Interviewer: How does a small helical protein grip a surface where exposed aromatic rings lie among acidic and basic side chains? It has to cover the greasy parts without stranding a charge. That is the problem at this site on an AAA family ATPase from Pseudomonas.

The target sequence is: MHIGIFGLSGAGKTTATKWLACNNLNYVAISASQLIKEYGGVIEYEKLGKKCISSNQDALVMAYEKFKSTHPNTLIELHSIIESEHDVVDIDIRILRELDIDAAFFIAIEPHELGRRRRSDVTKKRKIVCDSELKALQLRAIDVCQAALGDKLRIVDSVFAAAEIEKFITSTSRP

The starting minibinder, 73 residues long, is: QRARYEDAERALANIATAVYLELRRRSRRGGMPVDEQIAILLDSIAEFRPYLSPETYDYYADRFVELLRESRQ

The two are predicted to dock like this:
Amino acid sequence: MHIGIFGLSGAGKTTATKWLACNNLNYVAISASQLIKEYGGVIEYEKLGKKCISSNQDALVMAYEKFKSTHPNTLIELHSIIESEHDVVDIDIRILRELDIDAAFFIAIEPHELGRRRRSDVTKKRKIVCDSELKALQLRAIDVCQAALGDKLRIVDSVFAAAEIEKFITSTSRP
Amino acid sequence: QRARYEDAERALANIATAVYLELRRRSRRGGMPVDEQIAILLDSIAEFRPYLSPETYDYYADRFVELLRESRQ
């Protein structure tokens, strides 16, 4: 079973995937950024930062295919939009489909709470975005996932995300 | 004091999630009755009741209880 975990940066994807992997030892957690880095160590990622978004996404598809070949159950942290200081770019829905995940969860979070979390995160110098802009970004990110994944997508509240996903995992586990 | 109140909702959610996941793990090994699981979960978060509105407390408690009942099936 290959499960995609989506959400805006700061929504709680990493916390949920860590809890799920610890509670379900047959699942291995990985992030898209970690796969790109590991694959990039084999492929020339000399580009400066995110100038090659398309190249990074093609590398992600290849890296995840290899990762899945050795791990029958995975939890992959994903983004459906890329936020930069001056622009927001939707991930190509073709890329999201080519990842060939069996189920997806979008971790939805109250825009005000997301704003609080982002402002307290001193490790990232992110543009300050108001709650209404965060709401619009989250809806945009959900729309990209919906277009790519359709019935595979479930939207879960950040507070209940780990519990909801664990319920799904155990309800679909084979005897 | 103020930090305690502002953190109560988050602390409840974290404790309830951790307890829920532990109960689910134990259930895979040989089931505890669901009513006992519910009692354990509610006991683990009861200390937060004075620091939250009844609506907020019930929102979380009811949803985690529902999740435990759904997972029994």
């Amino acid at each position: 079973m290959h499960i995609g975990i989506f959400g805006l940066s700061g929504a709680g994807k990493t916390t949920a995937t860590k809890w799920l992997a610890c509670n379900n030892l047959n699942y291995v957690a990985i992030s898209a950024s970690q796969l790109i880095k590991e694959y990039g160590g084999v492929i020339e990622y000399e580009k400066l930062g995110k100038k090659c978004i398309s190249s990074n996404q093609d590398a992600l598809v290849m890296a995840y295919e290899k990762f899945k070949s050795t791990h029958p159950n995975t939890l992959i942290e994903l983004h459906s939009i890329i936020e930069s200081e001056h622009d927001v770019v939707d991930i190509d829905i073709r890329i999201l489909r080519e990842l060939d995940i069996d189920a997806a969860f979008f971790i939805a979070i109250e825009p005000h709470e997301l704003g609080r979390r982002r402002r307290s995160d001193v490790t990232k110098k992110r543009k300050i975005v108001c709650d209404s802009e965060l709401k619009a970004l989250q809806l945009r990110a959900i729309d990209v996932c919906q277009a790519a994944l359709g019935d595979k997508l479930r939207i879960v509240d950040s507070v209940f995300a780990a519990a909801e996903i664990e319920k799904f995992i155990t309800s679909t586990s084979r005897p | 004091q103020r930090a305690r109140y502002e953190d109560a909702e988050r602390a409840l959610a974290n404790i309830a999630t951790a307890v829920y996941l532990e109960l689910r793990r134990r259930s895979r090994r040989g089931g505890m009755p669901v009513d006992e699981q519910i009692a354990i979960l509610l006991d683990s978060i009861a200390e937060f009741r004075p620091y939250l509105s009844p609506e907020t407390y019930d929102y979380y408690a009811d949803r985690f209880v529902e999740l435990l009942r759904e997972s029994r099936q």

Designer: Every structure and binding outcome here comes from prediction, and none from measurement. At the start, the binder's first helix lies against target W19, N23 and E166, while its third helix covers target F160 and reaches the charged pair E164 and K167.

Interviewer: The first trial is R28K+F64A, one swap in each of those helices. What happens?

Designer: Predicted binding is greatly reduced, and the starting design remains the running best. Binder R28 forms a salt bridge with target E166 and a hydrogen bond to the backbone of target N23, while binder F64 rests against target F160. The variant has no reliable placement. Lysine may not reproduce arginine's bonding, and alanine removes an aromatic ring, but their effects cannot be separated.

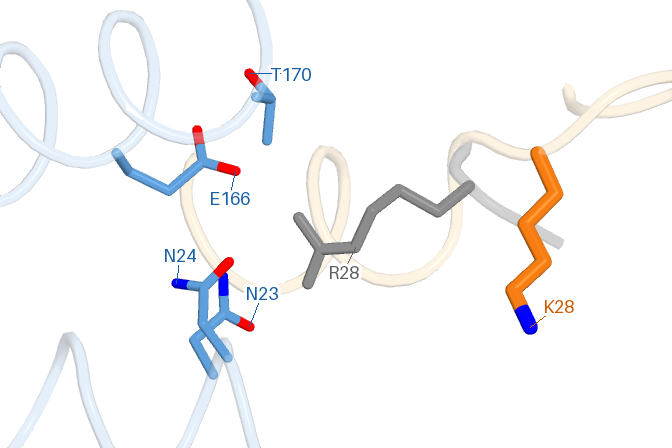
R28K is overlaid on the earlier pose near target N23, N24, E166 and T170, with the old side chain gray, the new one orange and the target blue. In every panel, a dashed line is a polar contact in that particular model; the description keeps to bonds found in a majority of the models.

Interviewer: What about R24N+S71T, again in the first and third helices?

Designer: It comes out far ahead in the prediction and becomes the running best. Binder N24 gives up arginine's salt bridge to target E166 but hydrogen-bonds to both E166 and T170. Binder T71, with its extra methyl group, meets target T170, where serine has no lasting contact. Binder R10 also gains a salt bridge to target E113, and binder R25 settles against target N23. Compact polar groups seem to suit this patch, though neither swap can take the credit alone.

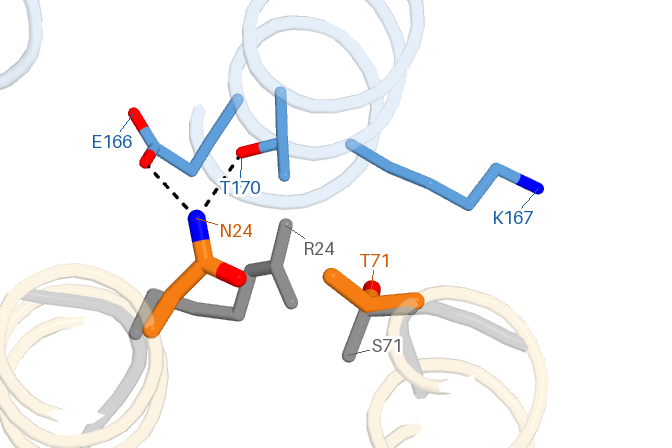
R24N+S71T is shown beside target E166, K167 and T170.

Interviewer: With those carried forward, how does L67E in the third helix fare?

Designer: It is predicted to bind much worse. Binder L67 lies against target E164 and K167, and with glutamate there, no convincing complex emerges. Pairing with the lysine might look attractive, but leucine probably covers the hydrocarbon stems of these charged residues. Glutamate would weaken that cover and bring a negative charge close to target E164.

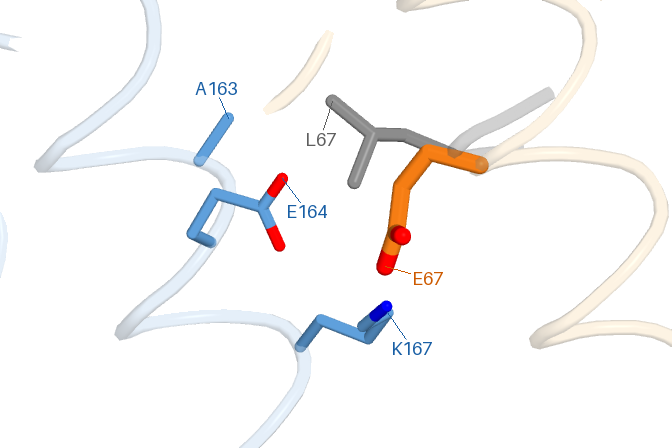
L67E is overlaid on the earlier pose near target A163, E164 and K167.

Interviewer: And Y60W, earlier in the same helix?

Designer: That variant is far less likely to bind, by the model. Binder Y60 sits against target V159 and F160, and the tryptophan version finds no dependable position on the target. Both side chains are aromatic, so I suspect that the larger double ring does not fit the available space.

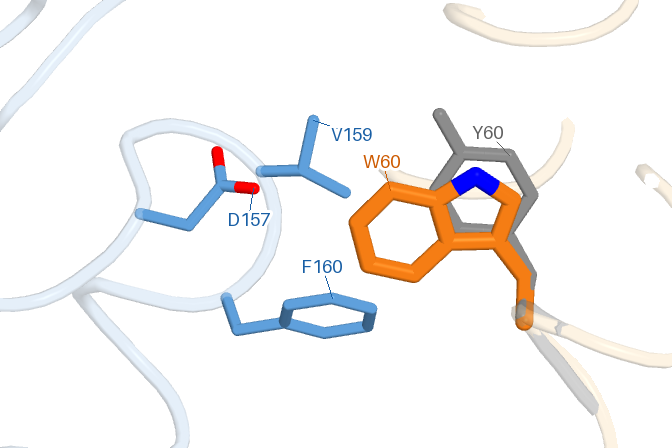
Y60W is overlaid on the earlier pose beside target D157, V159 and F160.

Interviewer: What does R10K do in the first helix?

Designer: Predicted binding is essentially unchanged, and the swap is not kept. Binder R10 pairs with target E113 but also sits near the positive target residues R116 and R117. Lysine makes no persistent contact. Losing an attraction along with some repulsion may roughly cancel out.

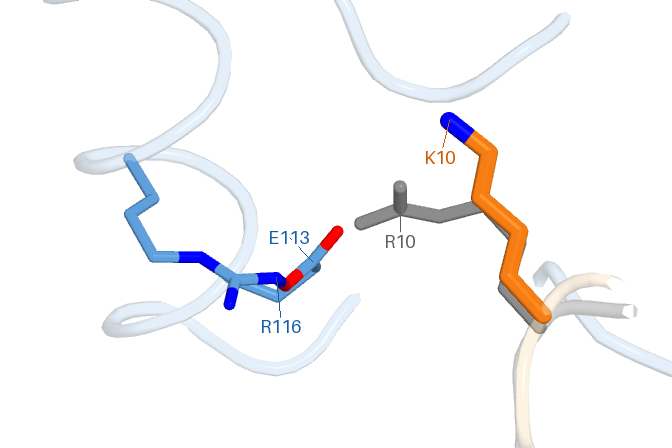
R10K is shown with target E113 and R116.

Interviewer: How about L21S, further along that helix?

Designer: It falls far behind in the prediction. Binder L21 nestles among target W19, N23 and E166, and its backbone hydrogen-bonds to N23. With serine, the binder cannot be placed with confidence. Serine has the same backbone groups, so the likely cause is the missing hydrophobic bulk beside the target's tryptophan.

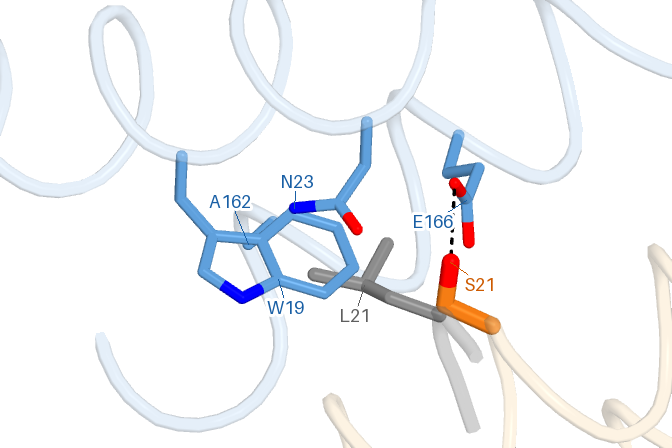
L21S is shown among target W19, N23, A162 and E166.

Interviewer: What comes of R72N, near the end of the third helix?

Designer: Predicted binding is improved, and R72N joins the running best. Neither the arginine nor the asparagine holds a steady contact with the target, so the contacts do not explain the gain.

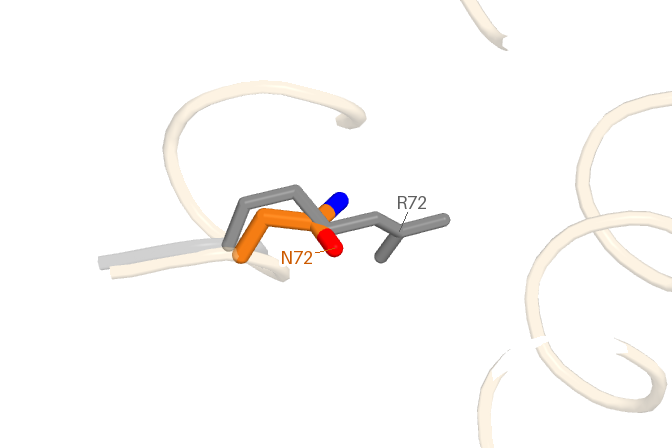
R72N is shown with no target residue close enough to draw.

Interviewer: On that background, what is the call for L21F?

Designer: It is predicted to bind worse, so leucine stays. Binder F21 still touches target W19, N23 and E166 and adds L20 and A162, while binder A18 reaches target W19. However, the backbone hydrogen bond to target N23 disappears, and binder N24 no longer rests against target E166. The ring may shift the helix enough to disturb its neighbours, so touching more of the target need not help.

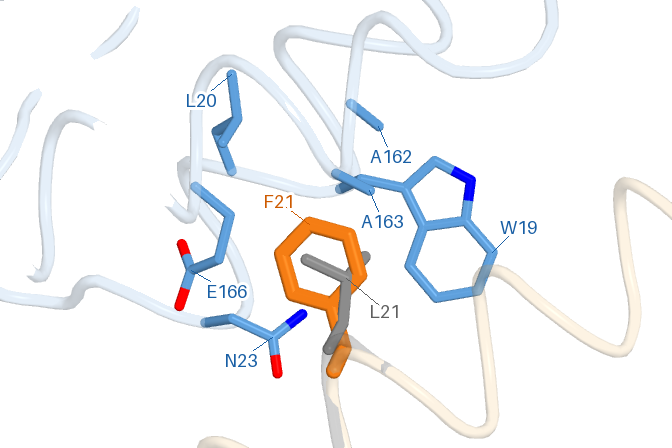
L21F is shown among target W19, L20, N23, A162, A163 and E166.

Interviewer: Take Y20D+R63E, which puts an acid in each contacting helix.

Designer: Predicted binding is sharply reduced. Binder Y20 lies against target A163 and E166, while binder R63 leans on target F160 and forms a salt bridge with E164. The variant yields no trustworthy bound arrangement. Each new acid could face a target glutamate, which may outweigh any relief from moving arginine's charge away from target K167. Either swap, or both, could be responsible.

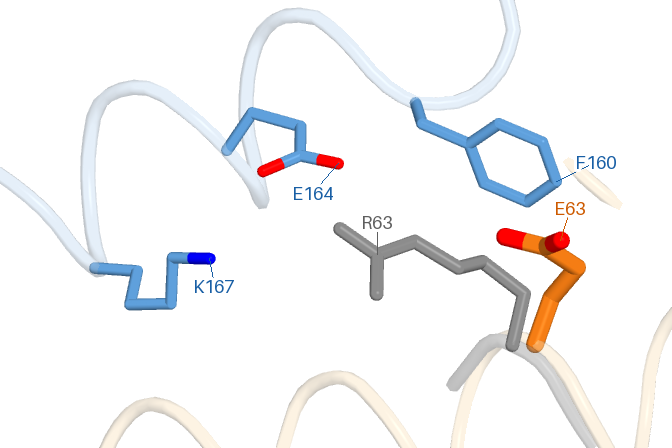
R63E is overlaid on the earlier pose near target F160, E164 and K167.

Interviewer: Where does L21F+T71S land?

Designer: Far behind the running best in the prediction. Phenylalanine makes much the same trade as before, and binder R28 also loses its bond to the backbone of target N23. Binder S71 only grazes target K167 and R174, whereas threonine sits against T170. Since L21F alone costs less on this same background, threonine's methyl group appears useful, at least alongside F21.

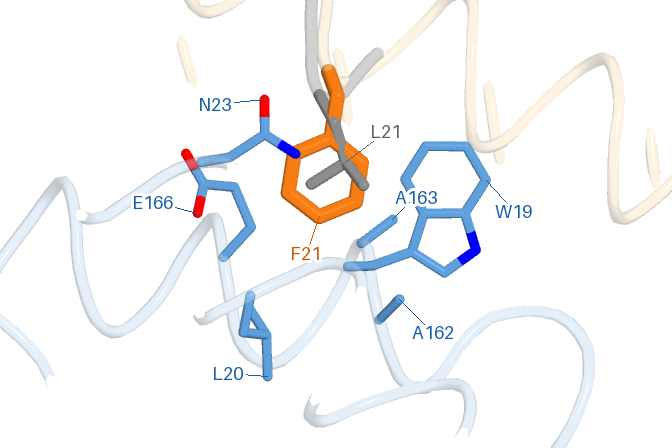
The L21F swap of this pair is shown with target W19, L20, N23, A162, A163 and E166.

Interviewer: And Q73A, at the binder's tip?

Designer: It comes out about level in the prediction, and glutamine stays. Neither side chain engages the target consistently from this terminal loop, which fits the lack of effect.

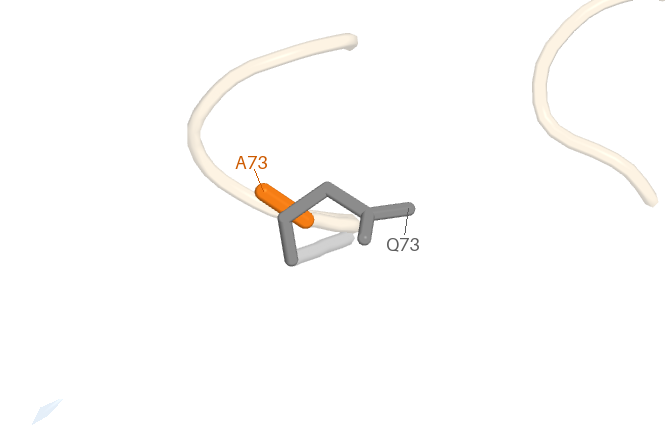
Q73A is shown without target residues, as none is near enough.

Interviewer: What happens with R25K+T71Q, in the first and third helices?

Designer: The pair is less likely to bind, by the model. Binder K25 still touches target N23 but lacks the hydrogen bond that arginine makes there in the running best. Binder Q71 keeps contact with target T170 and adds K167, and binder R28 gains a hydrogen bond to target T170. The lost bond or glutamine's greater flexibility might outweigh those additions, but this trial cannot say which.

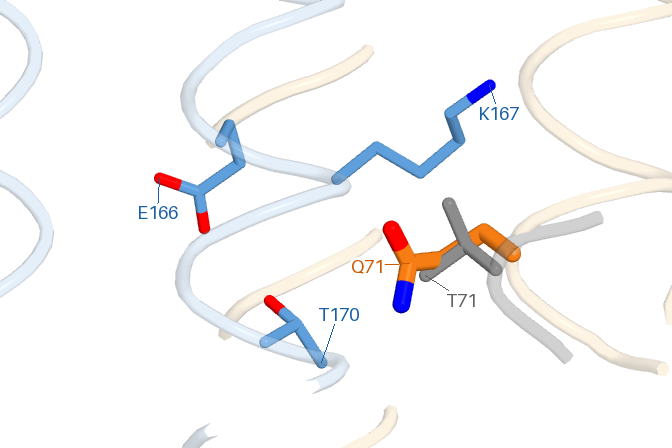
T71Q is shown beside target E166, K167 and T170.

Interviewer: How does L67I compare with the running best?

Designer: It is predicted to bind better and is carried forward. Binder I67 retains leucine's contacts with target E164 and K167 and also reaches F160 and A163. Binder Y20 gains a hydrogen bond to the backbone of target K167. Isoleucine has the same size but branches nearer the backbone, which seems to fit this surface more closely. Together with L67E, that suggests both hydrophobicity and shape matter here.

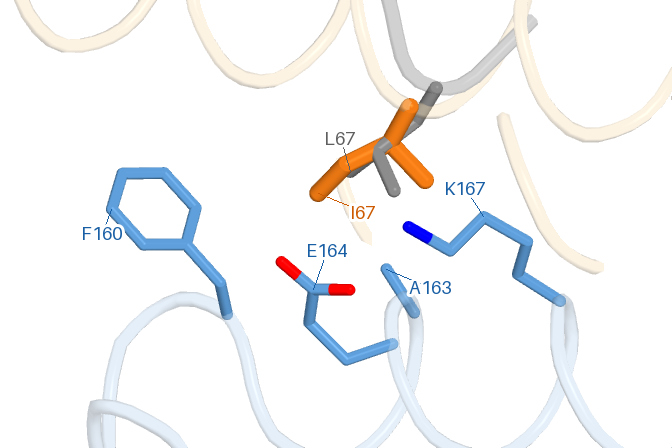
L67I is shown among target F160, A163, E164 and K167.

Interviewer: With I67 in place, what about E6D+L21F in the first helix?

Designer: Predicted binding is about unchanged, so neither is adopted. Binder E6 forms a salt bridge with target R116, which the shorter aspartate does not maintain. Binder F21 again adds target L20 and A162 and gives up its backbone bond to N23. Binder R25 trades packing for a hydrogen bond with target N23, while binder R28 loses its bond there. These gains and losses may balance.

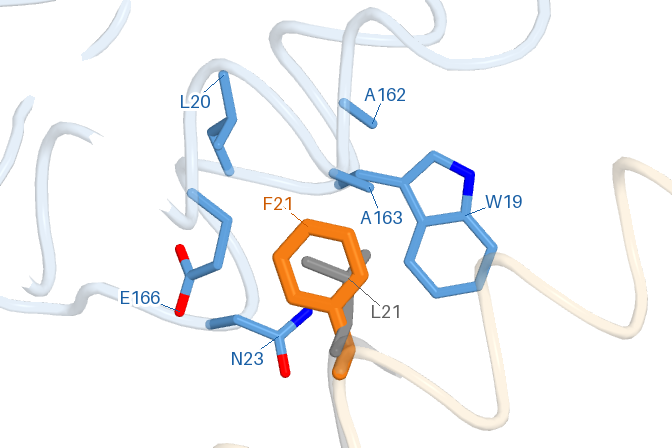
L21F, from the pair with E6D, is shown near target W19, L20, N23, A162, A163 and E166.

Interviewer: And the neighbouring swaps L21F+E22D?

Designer: They are predicted to bind about as well as the running best, which stands. Binder E22 only brushes target N23, so aspartate probably forfeits little by losing touch. Binder F21 makes its broader set of contacts, but binder R25 no longer rests on target N23, and binder R28 loses a hydrogen bond to the target's own N24.

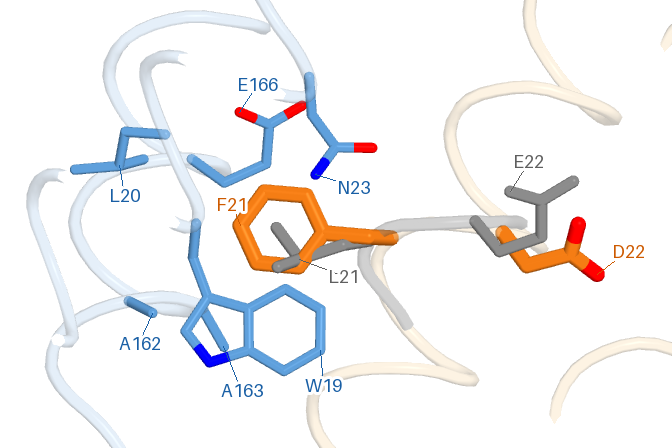
L21F+E22D is shown with target W19, L20, N23, A162, A163 and E166.

Interviewer: What does E6D+Q73A do, at opposite ends of the chain?

Designer: The prediction is roughly level, and the pair is not kept. Binder D6 again lacks the salt bridge to target R116, while the backbone of binder A73 picks up a hydrogen bond to target R174. Both contacts look peripheral, since each swap also appears in another trial with no clear effect.

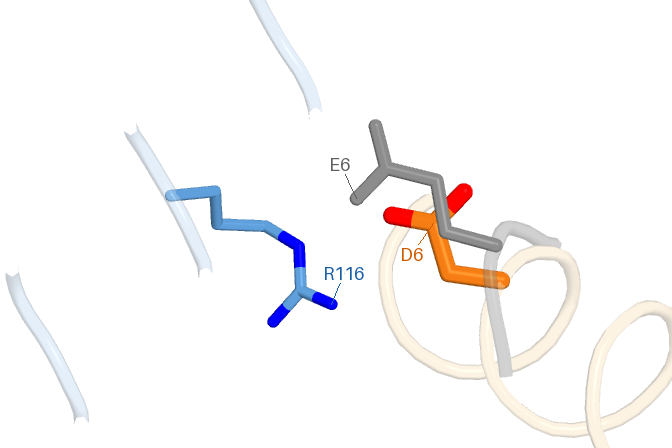
E6D is shown beside target R116.

Interviewer: How does L21F alone fare on the current running best?

Designer: It is about equally likely to bind, by the model, and leucine is retained. The ring adds target L20 and A162, while its own backbone and binder R25 and R28 lose contacts with target N23. This swap is unfavourable with binder L67 but neutral with I67, so its cost appears to depend on the other helix. The contacts do not show clearly why.

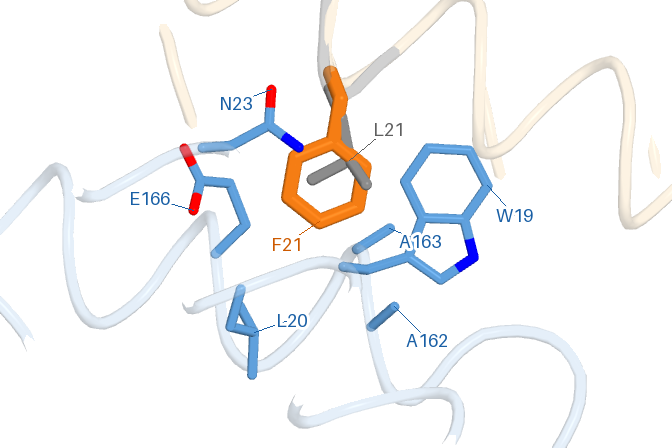
L21F alone is shown among target W19, L20, N23, A162, A163 and E166.

Interviewer: What about E6I, early in the first helix?

Designer: Predicted binding is effectively unchanged, and glutamate stays. Isoleucine cannot form the salt bridge with target R116 and only skims that residue. As with aspartate, this suggests that the bridge contributes little, perhaps because water competes well for such charges.

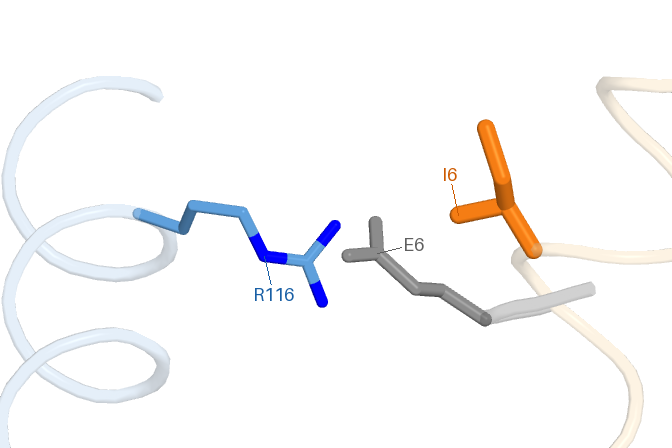
E6I is shown next to target R116.

Interviewer: Which design is best overall?

Designer: The one carrying R24N+L67I+S71T+R72N, which has a confidently modelled interface and is predicted to bind far better than the start.

Its sequence is: QRARYEDAERALANIATAVYLELNRRSRRGGMPVDEQIAILLDSIAEFRPYLSPETYDYYADRFVEILRETNQ

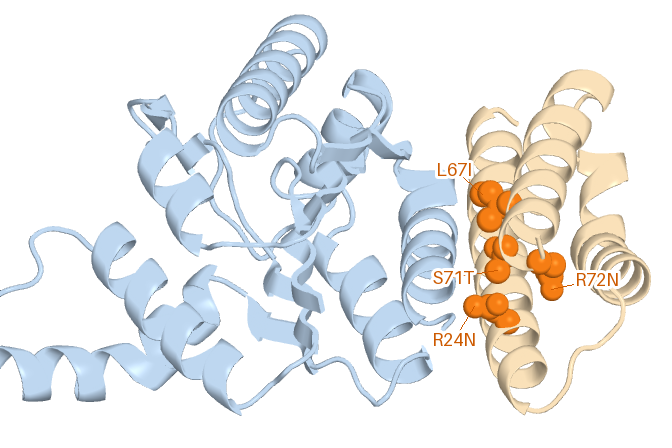
The whole final complex has the target in pale blue, the binder in pale orange and the side chains that differ from the start as orange spheres.

Interviewer: So what does this target want from a binder?

Designer: The predictions favor well-fitted hydrophobic side chains over target W19 and F160. At binder position 21 that means leucine, with phenylalanine tolerated only in the designs carrying I67. At 60 it means tyrosine over tryptophan, and at 67 isoleucine over leucine. Binder Y20, R63 and F64 line the same interface, although the evidence for them comes from paired swaps.

Around that core, the predictions favor compact N24 and T71 on the binder near target E166 and T170, with binder arginines 25 and 28 beside target N23. Asparagine at binder position 72 helps for no evident reason, while positions 6, 10, 22 and 73 tolerate the swaps tried. The modelled results argue against a small polar residue at 21, an acid at 67, acids at 20 and 63 together, and giving up R28 and F64 together. Extra contacts offer no predicted gain in these trials when they come at the cost of the hydrogen bonds around target N23.